Student: The target is the Transposase Helix-turn-helix domain-containing protein from Cyanophyceae.

Its sequence is: MRYRQALKMSTSDFKRTYGVSQETFQKMIEVVLKAKIGKRGCHSKLSIPDQILLTLQYLREYRTFFHIAQDWGVHESTAYRIVRRIEDVLIKSEEFRLPSQRQLQKSG

The starting minibinder is: DREERERKLREAREELKQKQEEELSALQRLIKVKREAEESGGETEEQKEEIESLRDDAYHASERMSELREEIRKLEQ

Folding the sequences together gives this model.
């Protein structure tokens, strides 16, 4: 499903489809764009938001890379590379690291 | 009156931010578990249970966020 179509979904439908809120998806777009992986990714038949949606679908469902690739019209190896790149960026991002129970005692 | 409304808004917005962080943390952990499973050639039953628990955590955080957004909307009227 393309990014522009996903933006037209209701909040409820988006969460059921991708497993996250639209707010979190927007945050993921910001994080990935800051990492600038799209400049180097020659697999850019899919925009960065599309690559994130593909990755979320993989994480949400029991689908293999074969099935994800069929759904998105890309080669299986391309789907694999996209997912790994997006995952690497998201794991590495400090903006995604949750302080453990706010043990830092910081206001705000 | 007005001070009470602004206090409620501040508290709701703070909880909303906290729930977004919880959703993001659950997603980060989910990615790590699935990556581990793939390196091992598949998901163990223990990993399947953890993945499902993390999906539930993300879902519940997202549902609370929806509730908080509606509360904030009413308070801003």
């Amino acid at each position: 499903m393309r990014y522009r179509q996903a933006l037209k979904m209701s909040t409820s439908d988006f969460k059921r489809t991708y497993g996250v809120s639209q707010e979190t998806f927007q945050k993921m777009i910001e994080v990935v764009l800051k990492a600038k992986i799209g400049k180097r990714g020659c697999h850019s038949k899919l925009s960065i938001p599309d690559q994130i949606l593909l990755t979320l679908q993989y994480l949400r469902e029991y689908r293999t890379f074969f099935h994800i690739a069929q759904d998105w019209g890309v080669h299986e190896s391309t789907a694999y590379r996209i997912v790994r790149r997006i995952e690497d960026v998201l794991i590495k991002s400090e903006e995604f690291r949750l302080p453990s129970q706010r043990q830092l005692q910081k206001s705000g | 009156d007005r001070e009470e409304r602004e206090r409620k808004l501040r508290e709701a917005r703070e909880e909303l931010k906290q729930k977004q962080e919880e959703e993001l943390s659950a997603l980060q952990r989910l990615i790590k578990v699935k990556r581990e499973a793939e390196e091992s050639g598949g998901e163990t039953e223990e990993q399947k249970e953890e993945i499902e628990s993390l999906r539930d955590d993300a879902y519940h955080a997202s549902e609370r966020m929806s509730e908080l957004r509606e509360e904030i909307r009413k308070l801003e009227q």

All structures and binding outcomes here are computer predictions, reflecting a model's assessment of the interface rather than measurements.

What does the binder mutation S25R do?

Tutor: The predicted effect is neutral. In the binder's first helix, S25 rests against target L98, whereas arginine finds no lasting partner. Binder M65 picks up a contact with target S21, but the starting design remains the running best.

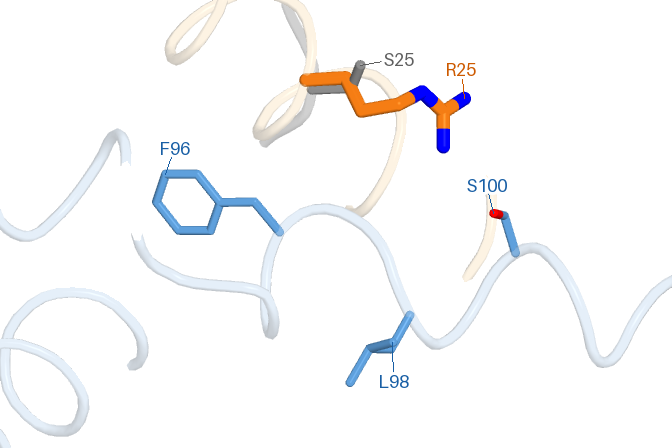
S25R is shown with the old side chain in gray, the new one in orange, and target F96, L98 and S100 in blue. Each close-up shows one of several predicted models, with close polar atoms joined by dashes; a bond that most other predictions lack is treated as absent in the text.

Student: What about Y59D, in the second helix?

Tutor: It has a positive predicted effect. The tyrosine has no stable contact with the target, while aspartate forms a salt bridge with target K15. That charge pairing may explain the gain, although binder E63 loses its own bridge to K15 and binder K34 leaves target Y58. Y59D is carried forward.

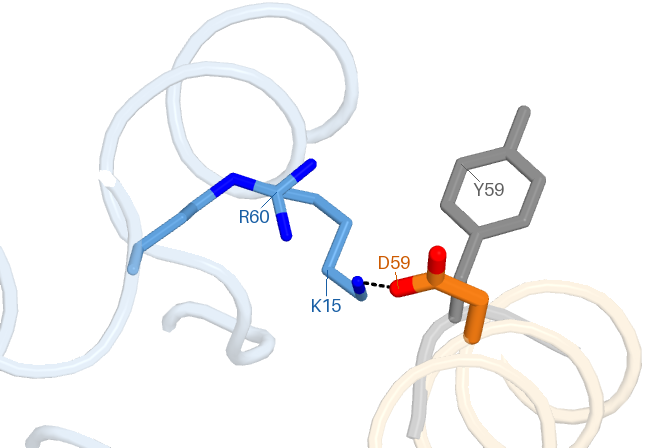
Y59D is shown with target K15 and R60.

Student: How does E23F fare in the first helix?

Tutor: The predicted effect is strongly negative. Binder E23 lies against target V20 and T24 and hydrogen-bonds to S21 and T24, including the backbone of S21. A phenylalanine ring cannot make those bonds, a likely reason the model no longer places the binder reliably. The glutamate stays.

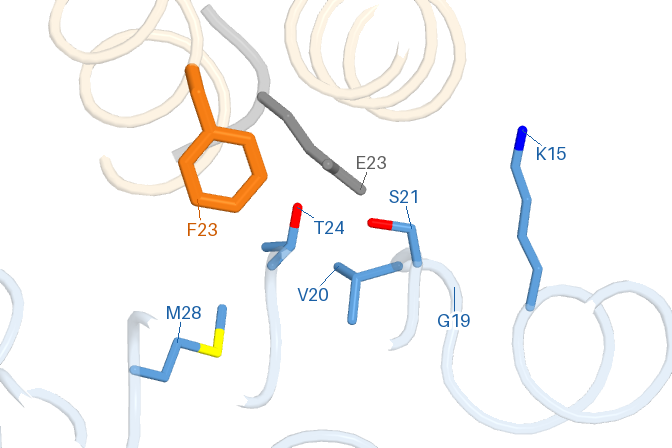
E23F appears with target V20, S21 and T24.

Student: And R29Y, further along that helix?

Tutor: Predicted binding is essentially unchanged. Neither arginine nor tyrosine engages the target consistently here, and binder S25 loses its contact with target L98 at no apparent cost. The mutation is not kept.

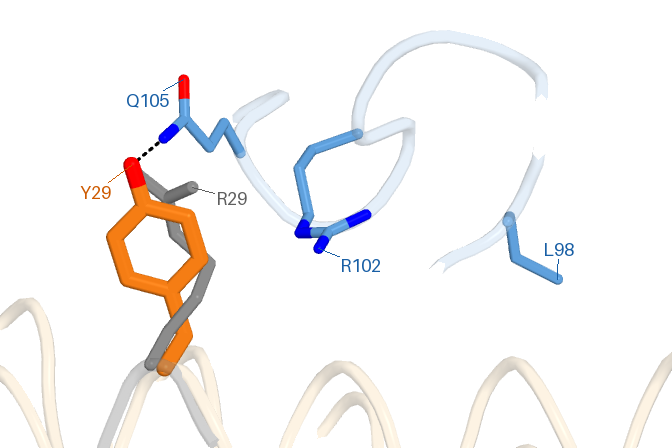
R29Y is drawn with target L98, R102 and Q105.

Student: What happens with Q28H?

Tutor: This is neutral in the prediction too. From the first helix, Q28 hydrogen-bonds to the target backbone at L90, I91 and S93 and touches F96. Histidine keeps only the bond to I91 but lies against I91, F96 and R97, perhaps trading polar contacts for ring packing. The running best stands.

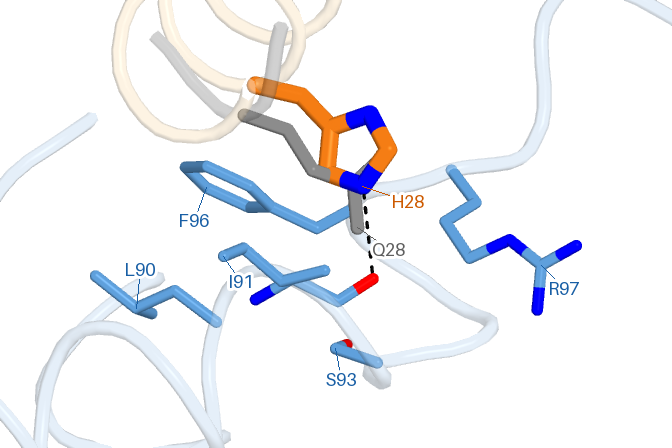
Q28H is shown with target L90, I91, S93, F96 and R97.

Student: What does L24W do?

Tutor: Its predicted effect is positive. Leucine at this first-helix position touches target T24, M28 and F96. Tryptophan keeps those and also reaches K27, V31 and L90, so its broad ring probably covers this largely nonpolar patch more fully. Binder E21 also comes to rest on target F96. The variant becomes the running best.

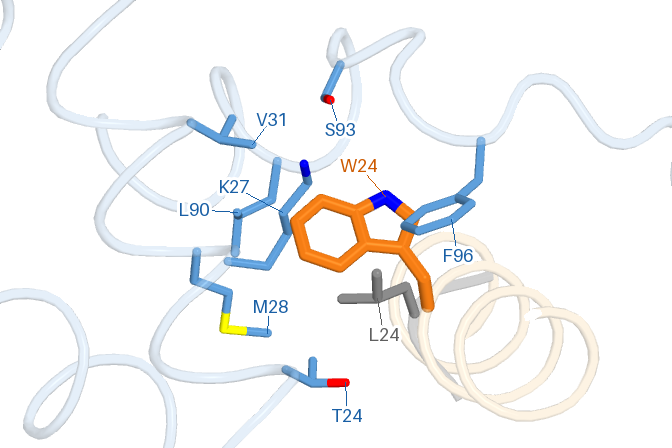
L24W appears with target T24, K27, M28, V31, L90 and F96.

Student: What comes of R35E/D59W?

Tutor: A large negative effect is predicted, and both are dropped. In the first helix, R35 forms salt bridges with target E87 and D88, despite lying near the positive R84. Glutamate loses those bridges and puts a negative charge beside E87. Binder D59, by now paired with target R60, gives up that bridge for a tryptophan against target K15. The charge reversal is a plausible cause, but this variant cannot separate the two mutations.

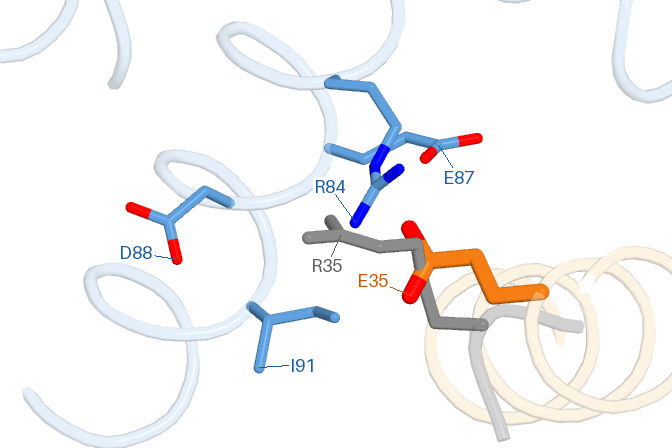
R35E is drawn with target R84, E87, D88 and I91.

Student: How about E38H, late in the first helix?

Tutor: It makes little predicted difference. Glutamate hydrogen-bonds to target Y58 and pairs with R84, whereas histidine sits against target F65 and Y80. Those aromatic contacts, along with a new bond from binder R35 to the backbone of target R84, may offset the loss. E38 is retained.

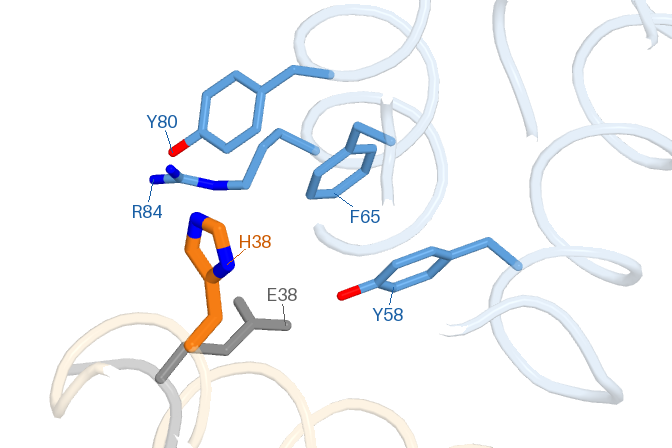
E38H is shown with target Y58, F65, Y80 and R84.

Student: And R69Y, in the second helix?

Tutor: The predicted effect is neutral, so arginine stays. R69 both lies against target E23 and forms a salt bridge with it. Tyrosine keeps only the packing, which suggests that this bridge is dispensable.

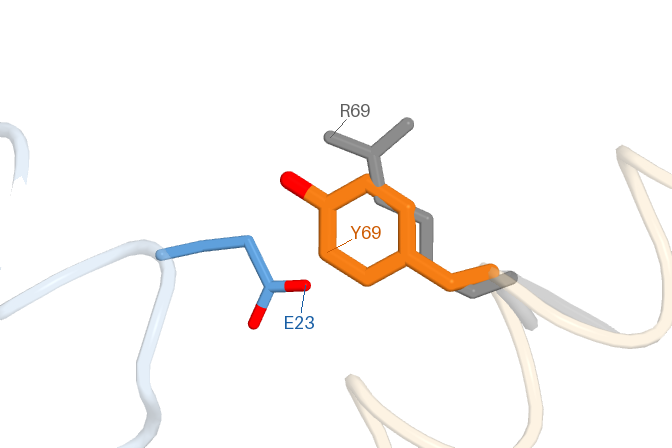
R69Y appears with target E23.

Student: Back at the binder's own E23, what does E23L do?

Tutor: The prediction is sharply negative, and the mutation is discarded. Leucine is closer to glutamate in size than phenylalanine is, yet the binder again has no trustworthy placement. Neither replacement can hydrogen-bond through its side chain to target S21 and T24, which points to a need for polar chemistry here.

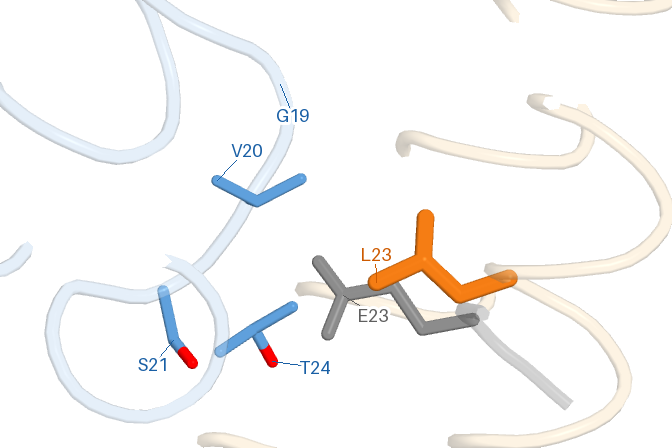
E23L is drawn with target G19, V20, S21 and T24.

Student: What about E21K/S25P, both in the first helix?

Tutor: Together they have no appreciable predicted effect. Lysine loses the contact that E21 makes with target F96, and proline only grazes target R97, where serine had no steady partner. Proline tends to distort helices, and the binder does shift on the target, its E23 gaining a salt bridge to target K15 while its R55 loses packing against target R60. Such changes may cancel out. Neither mutation is kept.

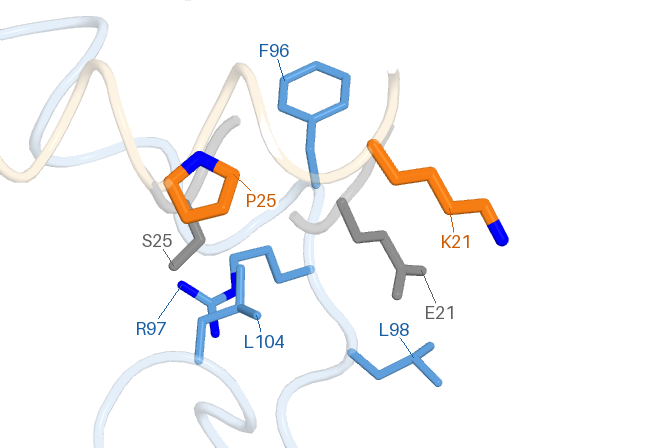
E21K/S25P is shown with target F96, R97 and L98.

Student: How does S62I turn out?

Tutor: The predicted effect is positive. In the second helix, S62 touches only target K15, while isoleucine extends to V20 and S21 as well. Its larger, branched hydrocarbon probably fits more snugly against that loop. Binder E63 also regains its bridge to target K15, and binder L27 meets target M28. S62I joins the running best.

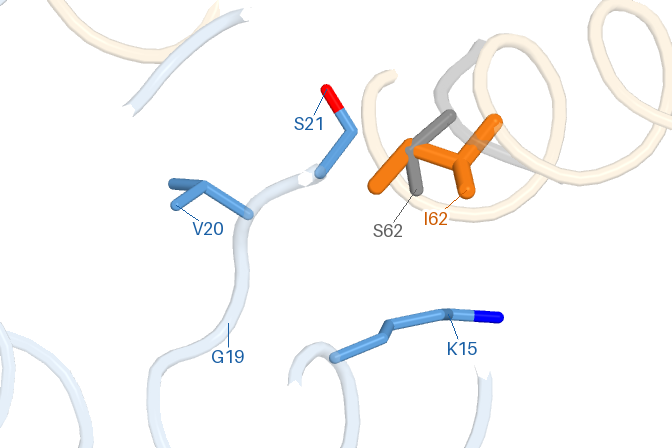
S62I appears with target K15, G19, V20 and S21.

Student: What is the result of K34H/R55V?

Tutor: That pair comes out negative in the prediction. In the first helix, histidine keeps the lysine's contact with target L59 and adds Y62. In the second, R55 hydrogen-bonds to the backbone of target L59 and R60, while the short, nonpolar valine hardly reaches R60. Losing those bonds could explain the decline, though neither mutation is tested alone. Both are left behind.

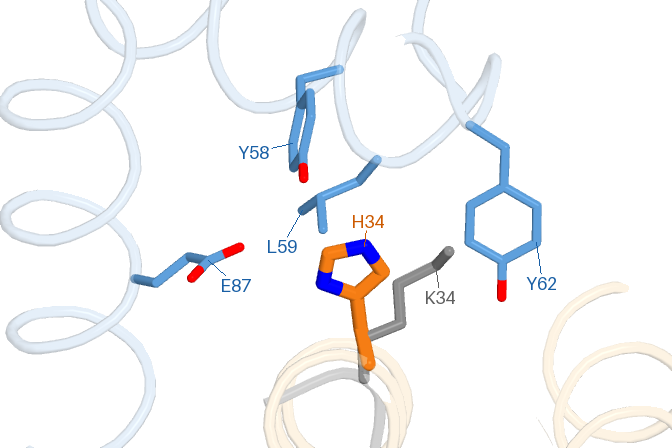
K34H is drawn with target Y58, L59, Y62 and E87.

Student: And W24Y/S25M?

Tutor: A negative effect is predicted. W24 spans target T24, K27, M28, V31 and L90, but tyrosine contacts only F96. Methionine gives position 25 a contact with target L98. I would suspect the loss of tryptophan's broad coverage, although the paired change leaves that uncertain. The running best keeps W24 and S25.

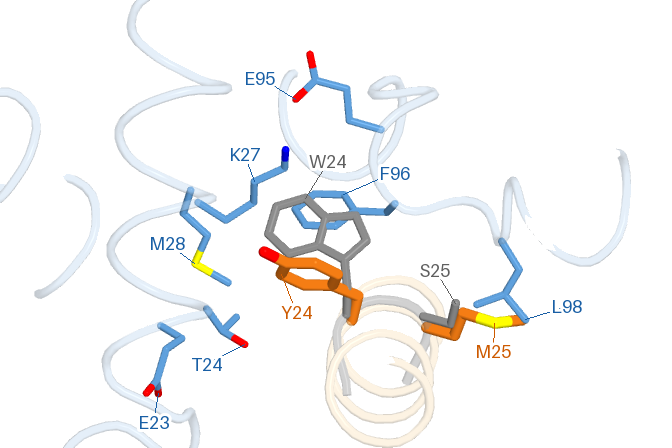
W24Y/S25M is shown with target T24, K27, M28, F96 and L98.

Student: What does Q28L/M65S do?

Tutor: Here the predicted effect is positive, and both mutations are carried forward. Leucine replaces the glutamine's hydrogen bonds to the backbone of target L90 and S93 with packing against L90 and E94. In the second helix, M65 only brushes target S21 and E23, and serine has no lasting contact. A nonpolar side chain may suit the surface around target L90, but the gain belongs to the pair.

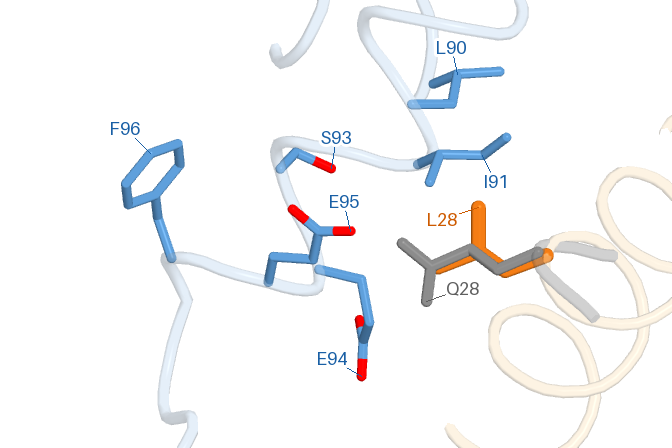
Q28L appears with target L90, I91, S93 and E94.

Student: How about I31M, in the first helix?

Tutor: Its predicted effect is negative, so isoleucine stays. Both side chains touch target L59 and E87, with methionine exchanging I91 for L90. Binder W24 also loses target V31, though contacts form elsewhere, including a salt bridge from binder E39 to target R84. The branched, less flexible isoleucine may fit better, but the contacts give no clear explanation.

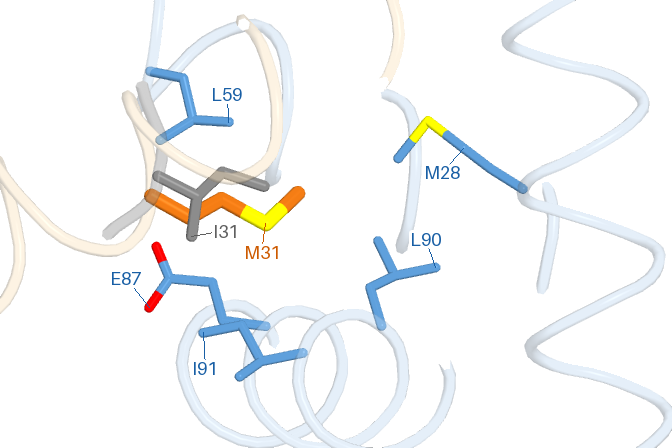
I31M is drawn with target L59, E87, L90 and I91.

Student: What happens with R69K?

Tutor: The prediction hardly moves. Lysine preserves the salt bridge with target E23 but loses the packing, the reverse of what tyrosine does. The position seems tolerant, and the running best is unchanged.

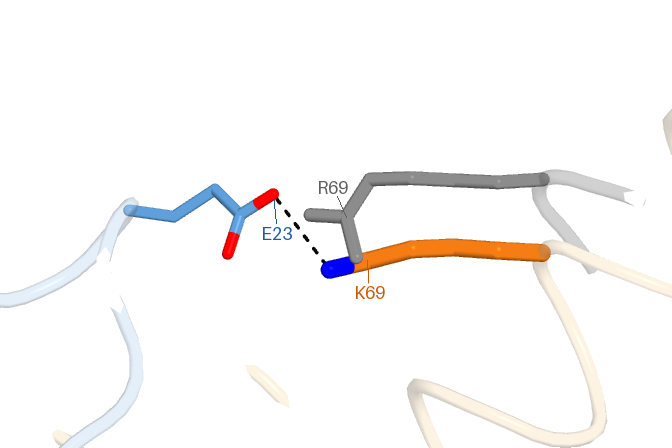
R69K is shown with target E23.

Student: And L27I, in the first helix?

Tutor: The predicted effect is neutral. Leucine rests on target M28 and isoleucine on target V20, plausibly an even exchange of nonpolar contacts. Binder W24 loses target L90, while binder R35 moves its packing from target E87 to I91. L27 is retained.

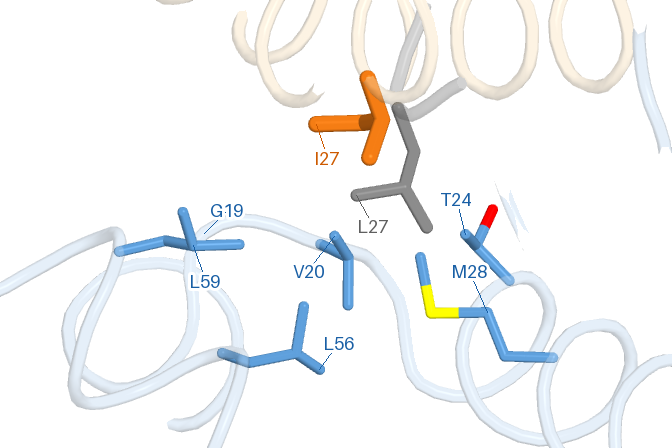
L27I appears with target V20, T24 and M28.

Student: Which design is best overall?

Tutor: It is the one carrying L24W/Q28L/Y59D/S62I/M65S. Its predicted binding is far better than that of the starting design, and its interface is modelled with confidence.

Its sequence is: DREERERKLREAREELKQKQEEEWSALLRLIKVKREAEESGGETEEQKEEIESLRDDADHAIERSSELREEIRKLEQ

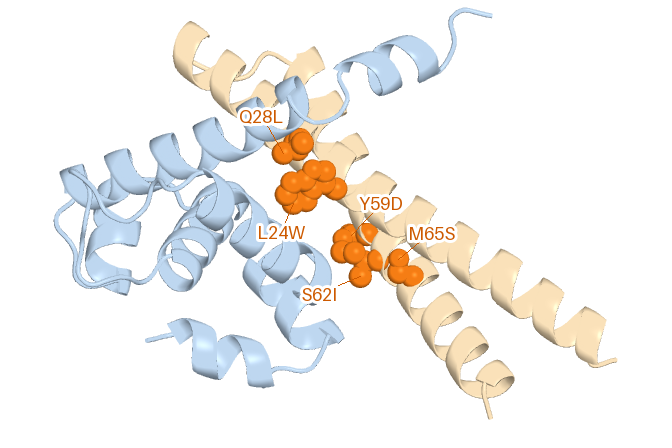
The final complex is shown with the target in pale blue, the binder in pale orange, and side chains that differ from the start as orange spheres.

Student: So what does this target want from a binder?

Tutor: The predictions favor a first helix that combines a polar anchor with nonpolar packing. Binder E23 supplies the anchor by hydrogen-bonding to target S21 and T24. Beside it, a large aromatic W24 covers the target patch around M28, V31 and L90. Position 27 accepts leucine or isoleucine, and position 31 prefers isoleucine to methionine. Leucine at 28 is favored, at least in the company of serine at 65.

Around that core, the favored design matches charges: binder R35 with target E87 and D88, and binder E63 with target K15. In the second helix, I62 provides nonpolar bulk against target V20 and S21, while the long R55 reaches the backbone of target L59 and pairs with E61. Aspartate is preferred to tyrosine at binder position 59, although it has no steady contact in the final complex.

Binder positions 25, 29, 38 and 69 tolerate the single mutations tried. Above all, the predictions argue against hydrophobic replacements for binder E23. They also disfavor the variants that reverse the charge at 35, shorten 55 or shrink the ring at 24, with the caution that each of those changes comes with a second mutation.